The target is a GntR family transcriptional regulator from Actinomycetes.

Target sequence: MFVLIDPTTVTPVFTQIAESIATQIATGTVATGSRLPAAKELADSLGVNVHTVLRAYQELRDDGQVELRRGRGAVVLGVPTAEGVRVAVAQAAAEAKAAGIPIGTLLALIRKEYES

Starting nanobody sequence: QVQLVETGGGLVQAGGSLRLSCAASGRTSSIRTMAWFRQAPGTEREFVALILSNGNPGYADSVKGRFVISRDNDKNMAYLQMNSLKSEDTAIYYCGALNYLVFFTPGIDGVIDYWGQGTQVTVSS

The two are predicted to dock like this:
Amino acid sequence: MFVLIDPTTVTPVFTQIAESIATQIATGTVATGSRLPAAKELADSLGVNVHTVLRAYQELRDDGQVELRRGRGAVVLGVPTAEGVRVAVAQAAAEAKAAGIPIGTLLALIRKEYES
Amino acid sequence: QVQLVETGGGLVQAGGSLRLSCAASGRTSSIRTMAWFRQAPGTEREFVALILSNGNPGYADSVKGRFVISRDNDKNMAYLQMNSLKSEDTAIYYCGALNYLVFFTPGIDGVIDYWGQGTQVTVSS
Repeated sequence: MFVLIDPTTVTPVFTQIAESIATQIATGTVATGSRLPAAKELADSLGVNVHTVLRAYQELRDDGQVELRRGRGAVVLGVPTAEGVRVAVAQAAAEAKAAGIPIGTLLALIRKEYES
Repeated sequence: QVQLVETGGGLVQAGGSLRLSCAASGRTSSIRTMAWFRQAPGTEREFVALILSNGNPGYADSVKGRFVISRDNDKNMAYLQMNSLKSEDTAIYYCGALNYLVFFTPGIDGVIDYWGQGTQVTVSS
């Protein structure tokens, strides 16, 4: 697992930490059942406040991607999804690839449907 | 827009010491992390050590207690002091640089923005 932050951007550091971990969970780079580093260990390594890391972990928990367990820390649950959503996303990706629709166009269509 | 040049490689007897240097040039102000990797013939490139711009180091387990990474931000240099060298330390050592602060990630060299050409370290028995 890795966490990448650029402290010079306008994006809050806790958002960058959460997005870095969430992306790796979604791609399978960080496996379901894995434990995240202790918040203090990650904070000390990156030179950031421990509360910044805790806030990122809480966002991951609130999104259903990790669980905070007594004595075990943060444990990866995976991408929170209904089976129907997973199946529909797989079909949409396959059909978009077959039709030669660029990924950026597909994401825009999904965003539009989701926000309507 | 960043060039990295490694120096200090060579032949050394087991138990000996060697110091590698990595000089960065170009747009060096964006560099947040400097790192060392190594690759022996027939193996994958493996993480050795990294150092953040704030001076925080990280090490692979295989080199902890024997290797020390440091940097001089004013000179845009990173250094790897290698002590108690073993034959298994024989490899080409690569300097890497990254525009981000990174939490320790052994075996993930795909996030490195810039690579040096490498310097050979050979440890003889």

Every structure here, like every gain, loss or tie, is a computational estimate rather than a measurement.

Q: True or false: Y100F+L101I in the binder (numbered sequentially along the chain) boosts predicted affinity.

A: False; predicted affinity goes down. Both changes are conservative ones in the CDR3 loop, removing a hydroxyl and moving a side-chain branch. Neither the starting design nor the mutant is placed reliably on the target, so contacts cannot explain the drop. The starting design remains the incumbent.

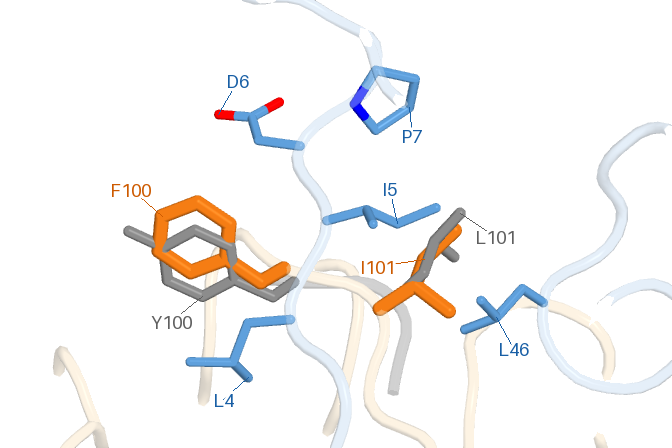
Binder changes Y100F+L101I near target L4, I5, D6, P7 and L46, with old side chains gray, new ones orange and target residues blue. Each close-up shows one of several predicted models, with close polar atoms joined by dashes; some don't hold up in repeat predictions, and the text doesn't count them.

Q: Does Y100D+F103Y+T105V make the binder stick better in the predictions?

A: No, it makes predicted binding worse. CDR3 trades an aromatic ring for a negative charge at 100, gains a hydroxyl at 103 and loses one at 105. There is still no trustworthy pose to interpret, and the incumbent stays.

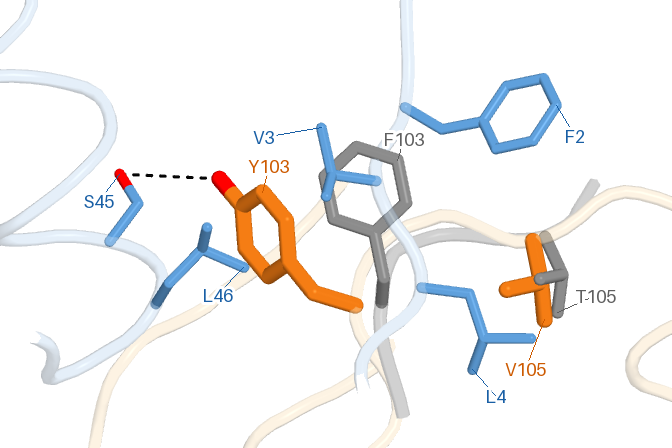
F103Y and T105V near target F2, V3, L4, S45 and L46, with the old binder laid onto the new pose.

Q: If you tried N56T+Y100K, what outcome would you anticipate?

A: A decline in predicted binding. This mutant puts threonine in CDR2 and a positive charge in CDR3, and its placement is again uncertain. Neither charge has brought a gain at binder position 100, though both come with other changes.

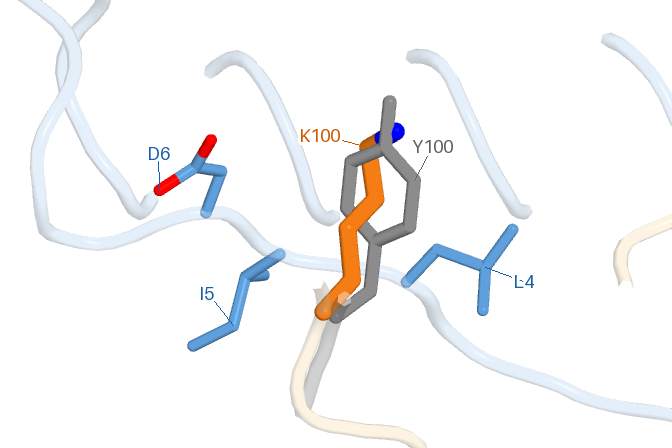
Y100K beside target L4, I5 and D6.

Q: What is the expected affinity change for Y100H+G107A+D109E?

A: None to speak of. CDR3 receives a smaller, more polar ring at 100, an added methyl at 107 and a longer acid at 109. Without a dependable pose, we cannot tell whether each is neutral or their effects cancel. The starting design is kept.

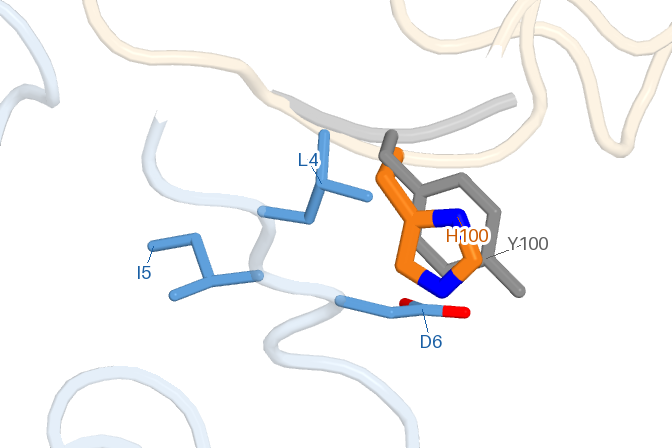
Y100H with target L4, I5 and D6.

Q: Is this binder improved by N56H+F103W+V111T?

A: It appears not; predicted binding worsens. The changes add a ring to CDR2, enlarge one in CDR3 and make position 111 more polar. The mutant finds no well-defined place on the target, so the cause stays open.

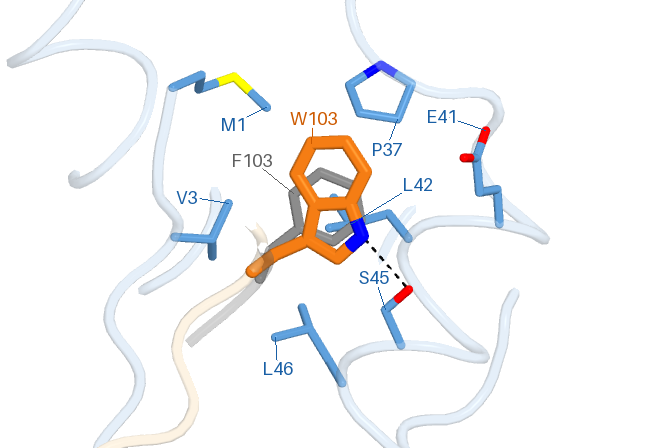
F103W among target M1, V3, P37, E41, L42, S45 and L46.

Q: Is L101Q+V102K+T105G predicted to be a stronger binder than the incumbent?

A: No, weaker by the computed estimate. Two hydrophobic CDR3 residues become polar or charged, and glycine loosens the backbone. Losing greasy surface could be costly, but there is no reliable structure to check that against.

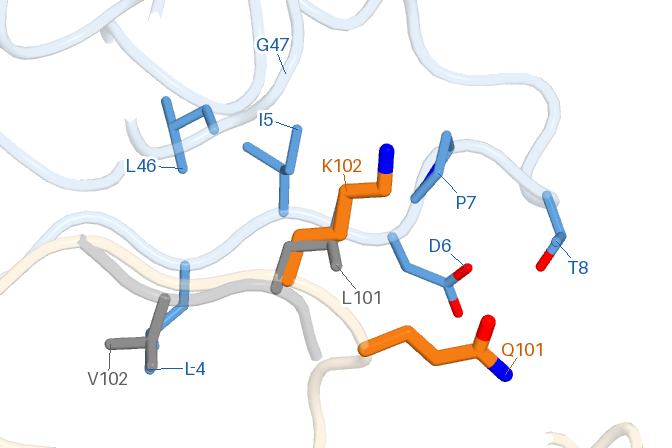
L101Q and V102K near target L4, I5, D6, P7, T8, L46 and G47.

Q: True or false: Y100H+T105S+P106A boosts the binder's predicted affinity.

A: True, predicted affinity goes up by a large margin, and all three changes pass into the new incumbent. A well-defined pose appears, with CDR3 lying along the target's N-terminal strand. Binder H100 rests against target L4 and I5, while binder S105 and A106 both form backbone-to-backbone hydrogen bonds with target M1. The serine side chain also bonds to the M1 backbone.

Proline has no backbone NH and restricts the chain's shape, so replacing it plausibly lets the loop pair with the strand. That is an inference, since the three changes arrive together.

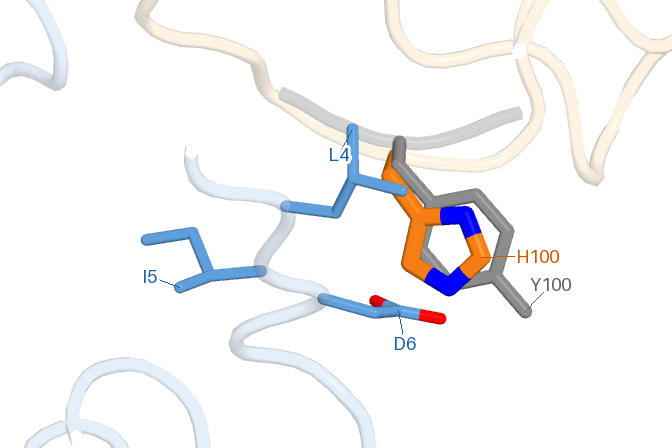
Y100H alongside target L4, I5 and D6.

Q: What is your view: should L101I+S105N+G107T make the modelled binder stick better?

A: No, it makes predicted binding much worse. Locally, little seems amiss. Binder I101 keeps leucine's backbone bond to target I5 and its packing against I5 and P7, and also reaches target L46. N105 retains the bonds to target M1, and T107 gives up only a glancing contact with target F2.

The clearer losses are in CDR2, where binder L52 leaves target L46 and binder N56 loses its bond to the target D44 backbone. The CDR3 changes may shift how the neighboring loop sits.

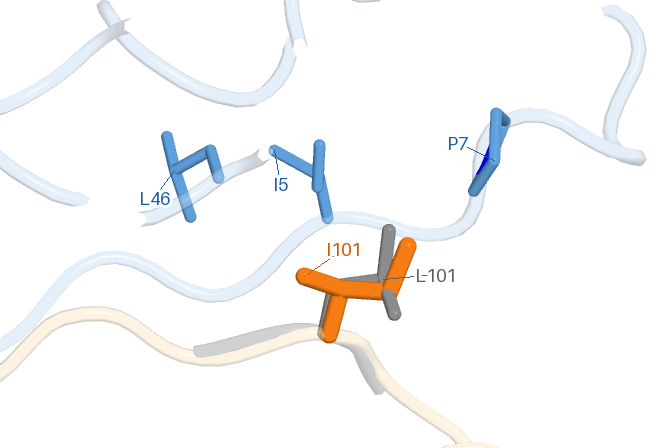
L101I with target I5, P7 and L46.

Q: If you tried R32T+L101M, what would you anticipate for binding?

A: A steep predicted decline. In CDR1, binder R32 forms a salt bridge with target D6 and a hydrogen bond to target T8. Short, uncharged threonine makes neither and simply leans on target P7. Binder M101 keeps the backbone bond to target I5 and contact with P7, but no longer packs against I5. Either the polar loss or the looser packing could contribute.

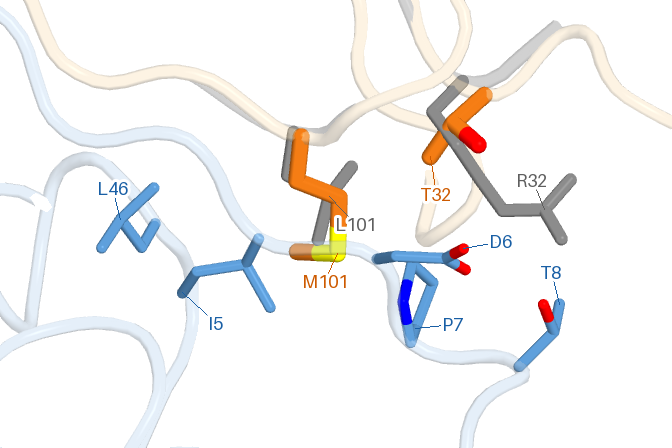
R32T+L101M near target I5, D6, P7, T8 and L46.

Q: What is the expected affinity change for N99V+V102L?

A: A large predicted decrease. In the incumbent, binder N99 only grazes target D6, while binder V102 sits against target L4. The mutant has no reliable pose at all. Valine favors an extended backbone and leucine needs more room, which might matter beside a strand, but N99 could equally be supporting the loop's shape.

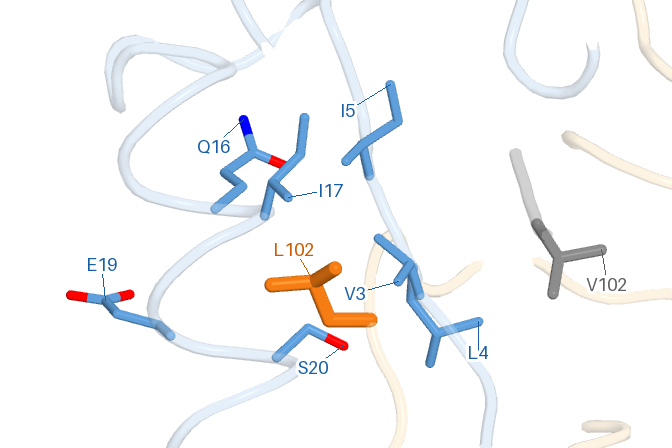
V102L laid onto the earlier design's pose, near target V3, L4, I5, Q16, I17, E19 and S20.

Q: Is the binder improved by H100Y+A106P?

A: It appears not; predicted binding worsens sharply. Both changes restore starting residues. Binder Y100 still packs against target L4 and I5 and adds D6, but P106 loses alanine's backbone bond to target M1 and merely brushes M1 and F2. Binder S105 gains packing against those two residues, yet binder R32 lets go of target D6 and T8, and binder F104 leaves target F2.

Tyrosine may crowd the arginine away from D6, while proline may interrupt the backbone pairing. Since S105 is still present, serine alone cannot account for the earlier gain.

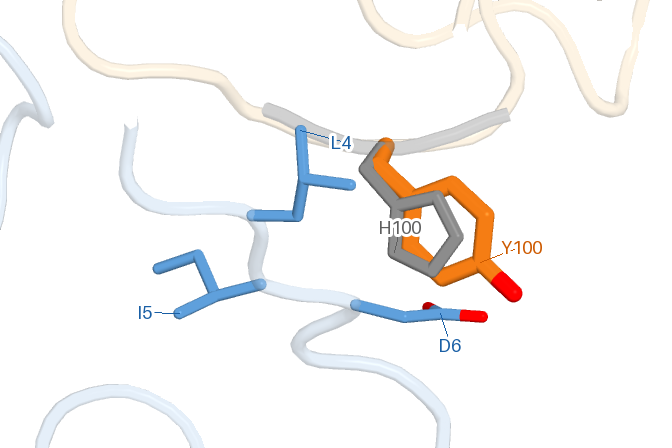
H100Y beside target L4, I5 and D6.

Q: Is V102Y+F103K+F104M expected to bind more strongly than the incumbent?

A: No, it is predicted to be far weaker. Binder F103 normally nestles among target M1, V3, P37, E41, L42, S45 and L46, with a backbone bond to V3. Its neighbors V102 and F104 contact target L4 and F2, respectively. The mutant can no longer be placed with confidence. Putting a charge into that largely hydrophobic pocket is a likely cost, although the flanking changes may add to it.

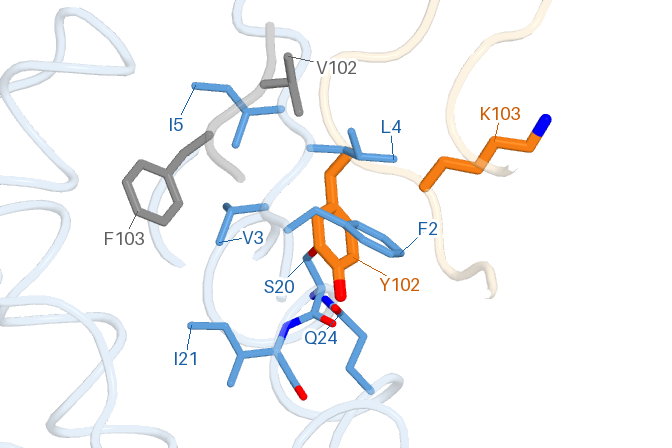
V102Y and F103K laid onto the earlier design's pose, near target F2, V3, L4, I5, S20, I21 and Q24.

Q: True or false: N56D+F103Y raises computed affinity.

A: False; computed affinity goes down. Binder Y103 keeps phenylalanine's contacts and adds a hydrogen bond to target E41. Binder D56, however, loses asparagine's bond to the target D44 backbone and only skims target G47. Aspartate lacks the amide's hydrogen bond donor and brings negative charge toward an acidic stretch. Partly burying the tyrosine hydroxyl could also carry a cost.

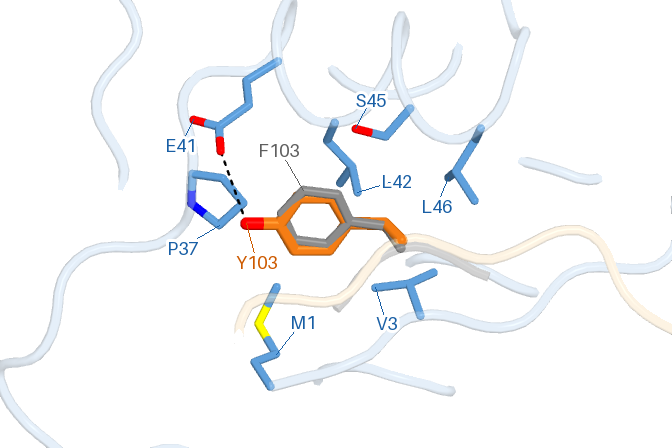
F103Y among target M1, V3, P37, E41, L42, S45 and L46.

Q: Would you expect H100L+L101P to make the binder stick better?

A: No, it makes modelled binding much worse. In the incumbent, H100 lies against target L4 and I5, and L101 contacts target I5 and P7 while pairing with the I5 backbone. No dependable pose survives the changes. Proline is poorly suited to strand pairing, which makes it a natural suspect, but the histidine is lost at the same time.

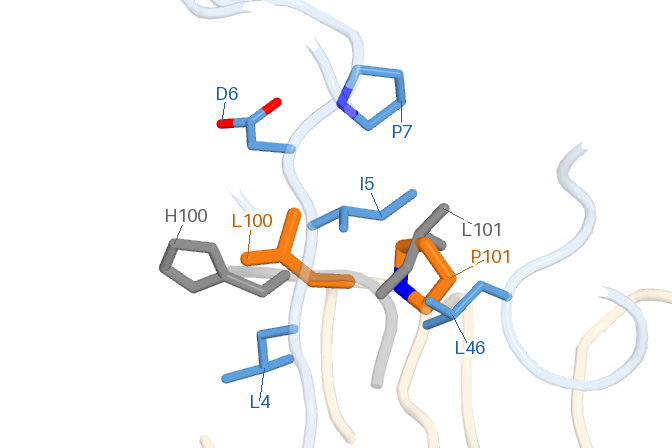
H100L+L101P near target L4, I5, D6, P7 and L46.

Q: If you tried N54D+G107R, what outcome would you anticipate?

A: A large decline in predicted binding. Binder N54 has only slight contact with target L46 and G47, as does binder G107 with target F2, yet the mutant's placement becomes uncertain. Such light contacts do not explain the drop. Perhaps there is little room for arginine, or aspartate is unwelcome near the target's acidic helix.

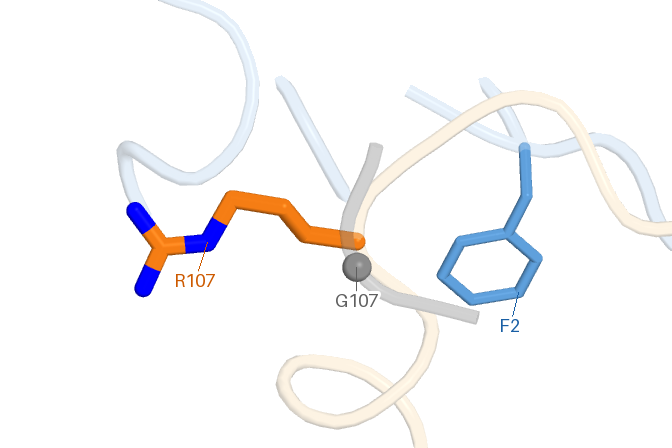
G107R beside target F2.

Q: What is the expected affinity change for P57T+S105T?

A: A predicted increase, and this mutant becomes the incumbent. Binder position 57, in CDR2, has no lasting target contact before or after. T105, a return to the starting residue, makes the same bonds to target M1 as serine. What is new is a hydrogen bond from binder N54 to the target L46 backbone. Removing proline may let CDR2 settle against the end of the helix, though neither change is tested alone.

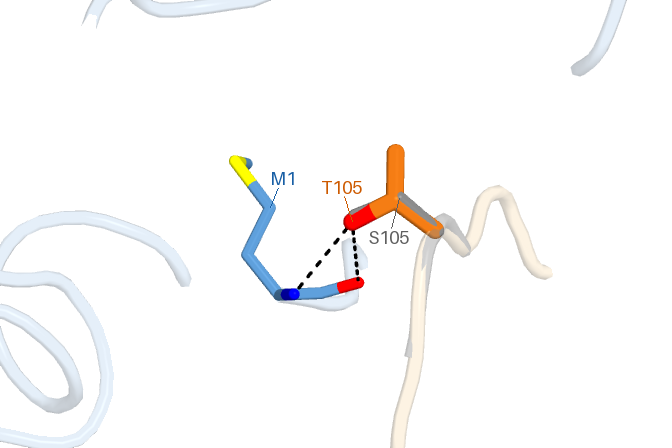
S105T beside target M1.

Q: Is this binder improved by R32Y+H100G?

A: It appears not; predicted binding worsens greatly. Binder Y32 lies against target P7 and T8, but lacks arginine's salt bridge to D6 and hydrogen bond to T8. Binder G100, with no side chain, scarcely reaches target L4, I5 and P7. Farther away, binder N54 loses its bond to target L46, and binder F103 loses packing against target V3 and E41, suggesting a wider loosening of the interface.

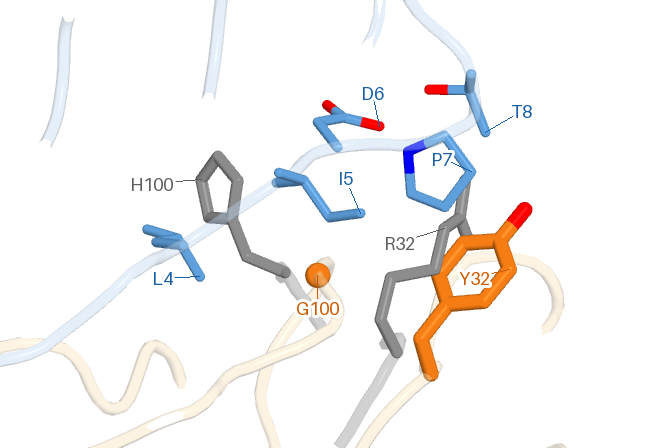
R32Y+H100G near target L4, I5, D6, P7 and T8.

The best design overall carries P57T+Y100H+P106A, and is predicted to bind far better than the start through a confidently modelled interface.

Final sequence: QVQLVETGGGLVQAGGSLRLSCAASGRTSSIRTMAWFRQAPGTEREFVALILSNGNTGYADSVKGRFVISRDNDKNMAYLQMNSLKSEDTAIYYCGALNHLVFFTAGIDGVIDYWGQGTQVTVSS

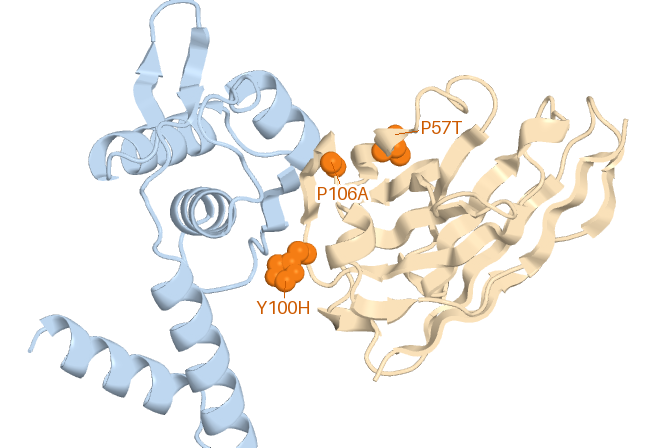
The whole final complex, with the target pale blue, the binder pale orange and the side chains that differ from the start as orange spheres.

For this target, the predictions favor a CDR3 that pairs with the N-terminal strand: binder L101 bonds backbone to backbone with target I5, F103 with V3, and T105 and A106 with M1. Mostly hydrophobic side chains surround that pairing. Binder F103 fills the pocket between strand and helix, while H100, L101, V102, F104 and V111 cover target F2, L4, I5 and P7. Histidine at 100 and alanine at 106 are favored as a pair, with a small hydroxyl side chain at 105.

The other loops supply polar anchors. The favored binder has a long, positive R32 for target D6 and T8, and neutral amides at N54 and N56 for the backbone of target D44, S45 and L46. Its L52 adds hydrophobic contact with target L46.

The predictions argue against proline at binder positions 101 and 106, charge in place of the hydrophobic residues at 102 and 103, acids at 54 and 56, bulk at 107, and giving up R32. Each of those warnings comes from mutants with several changes, so treat it as a likely preference that a single change could test.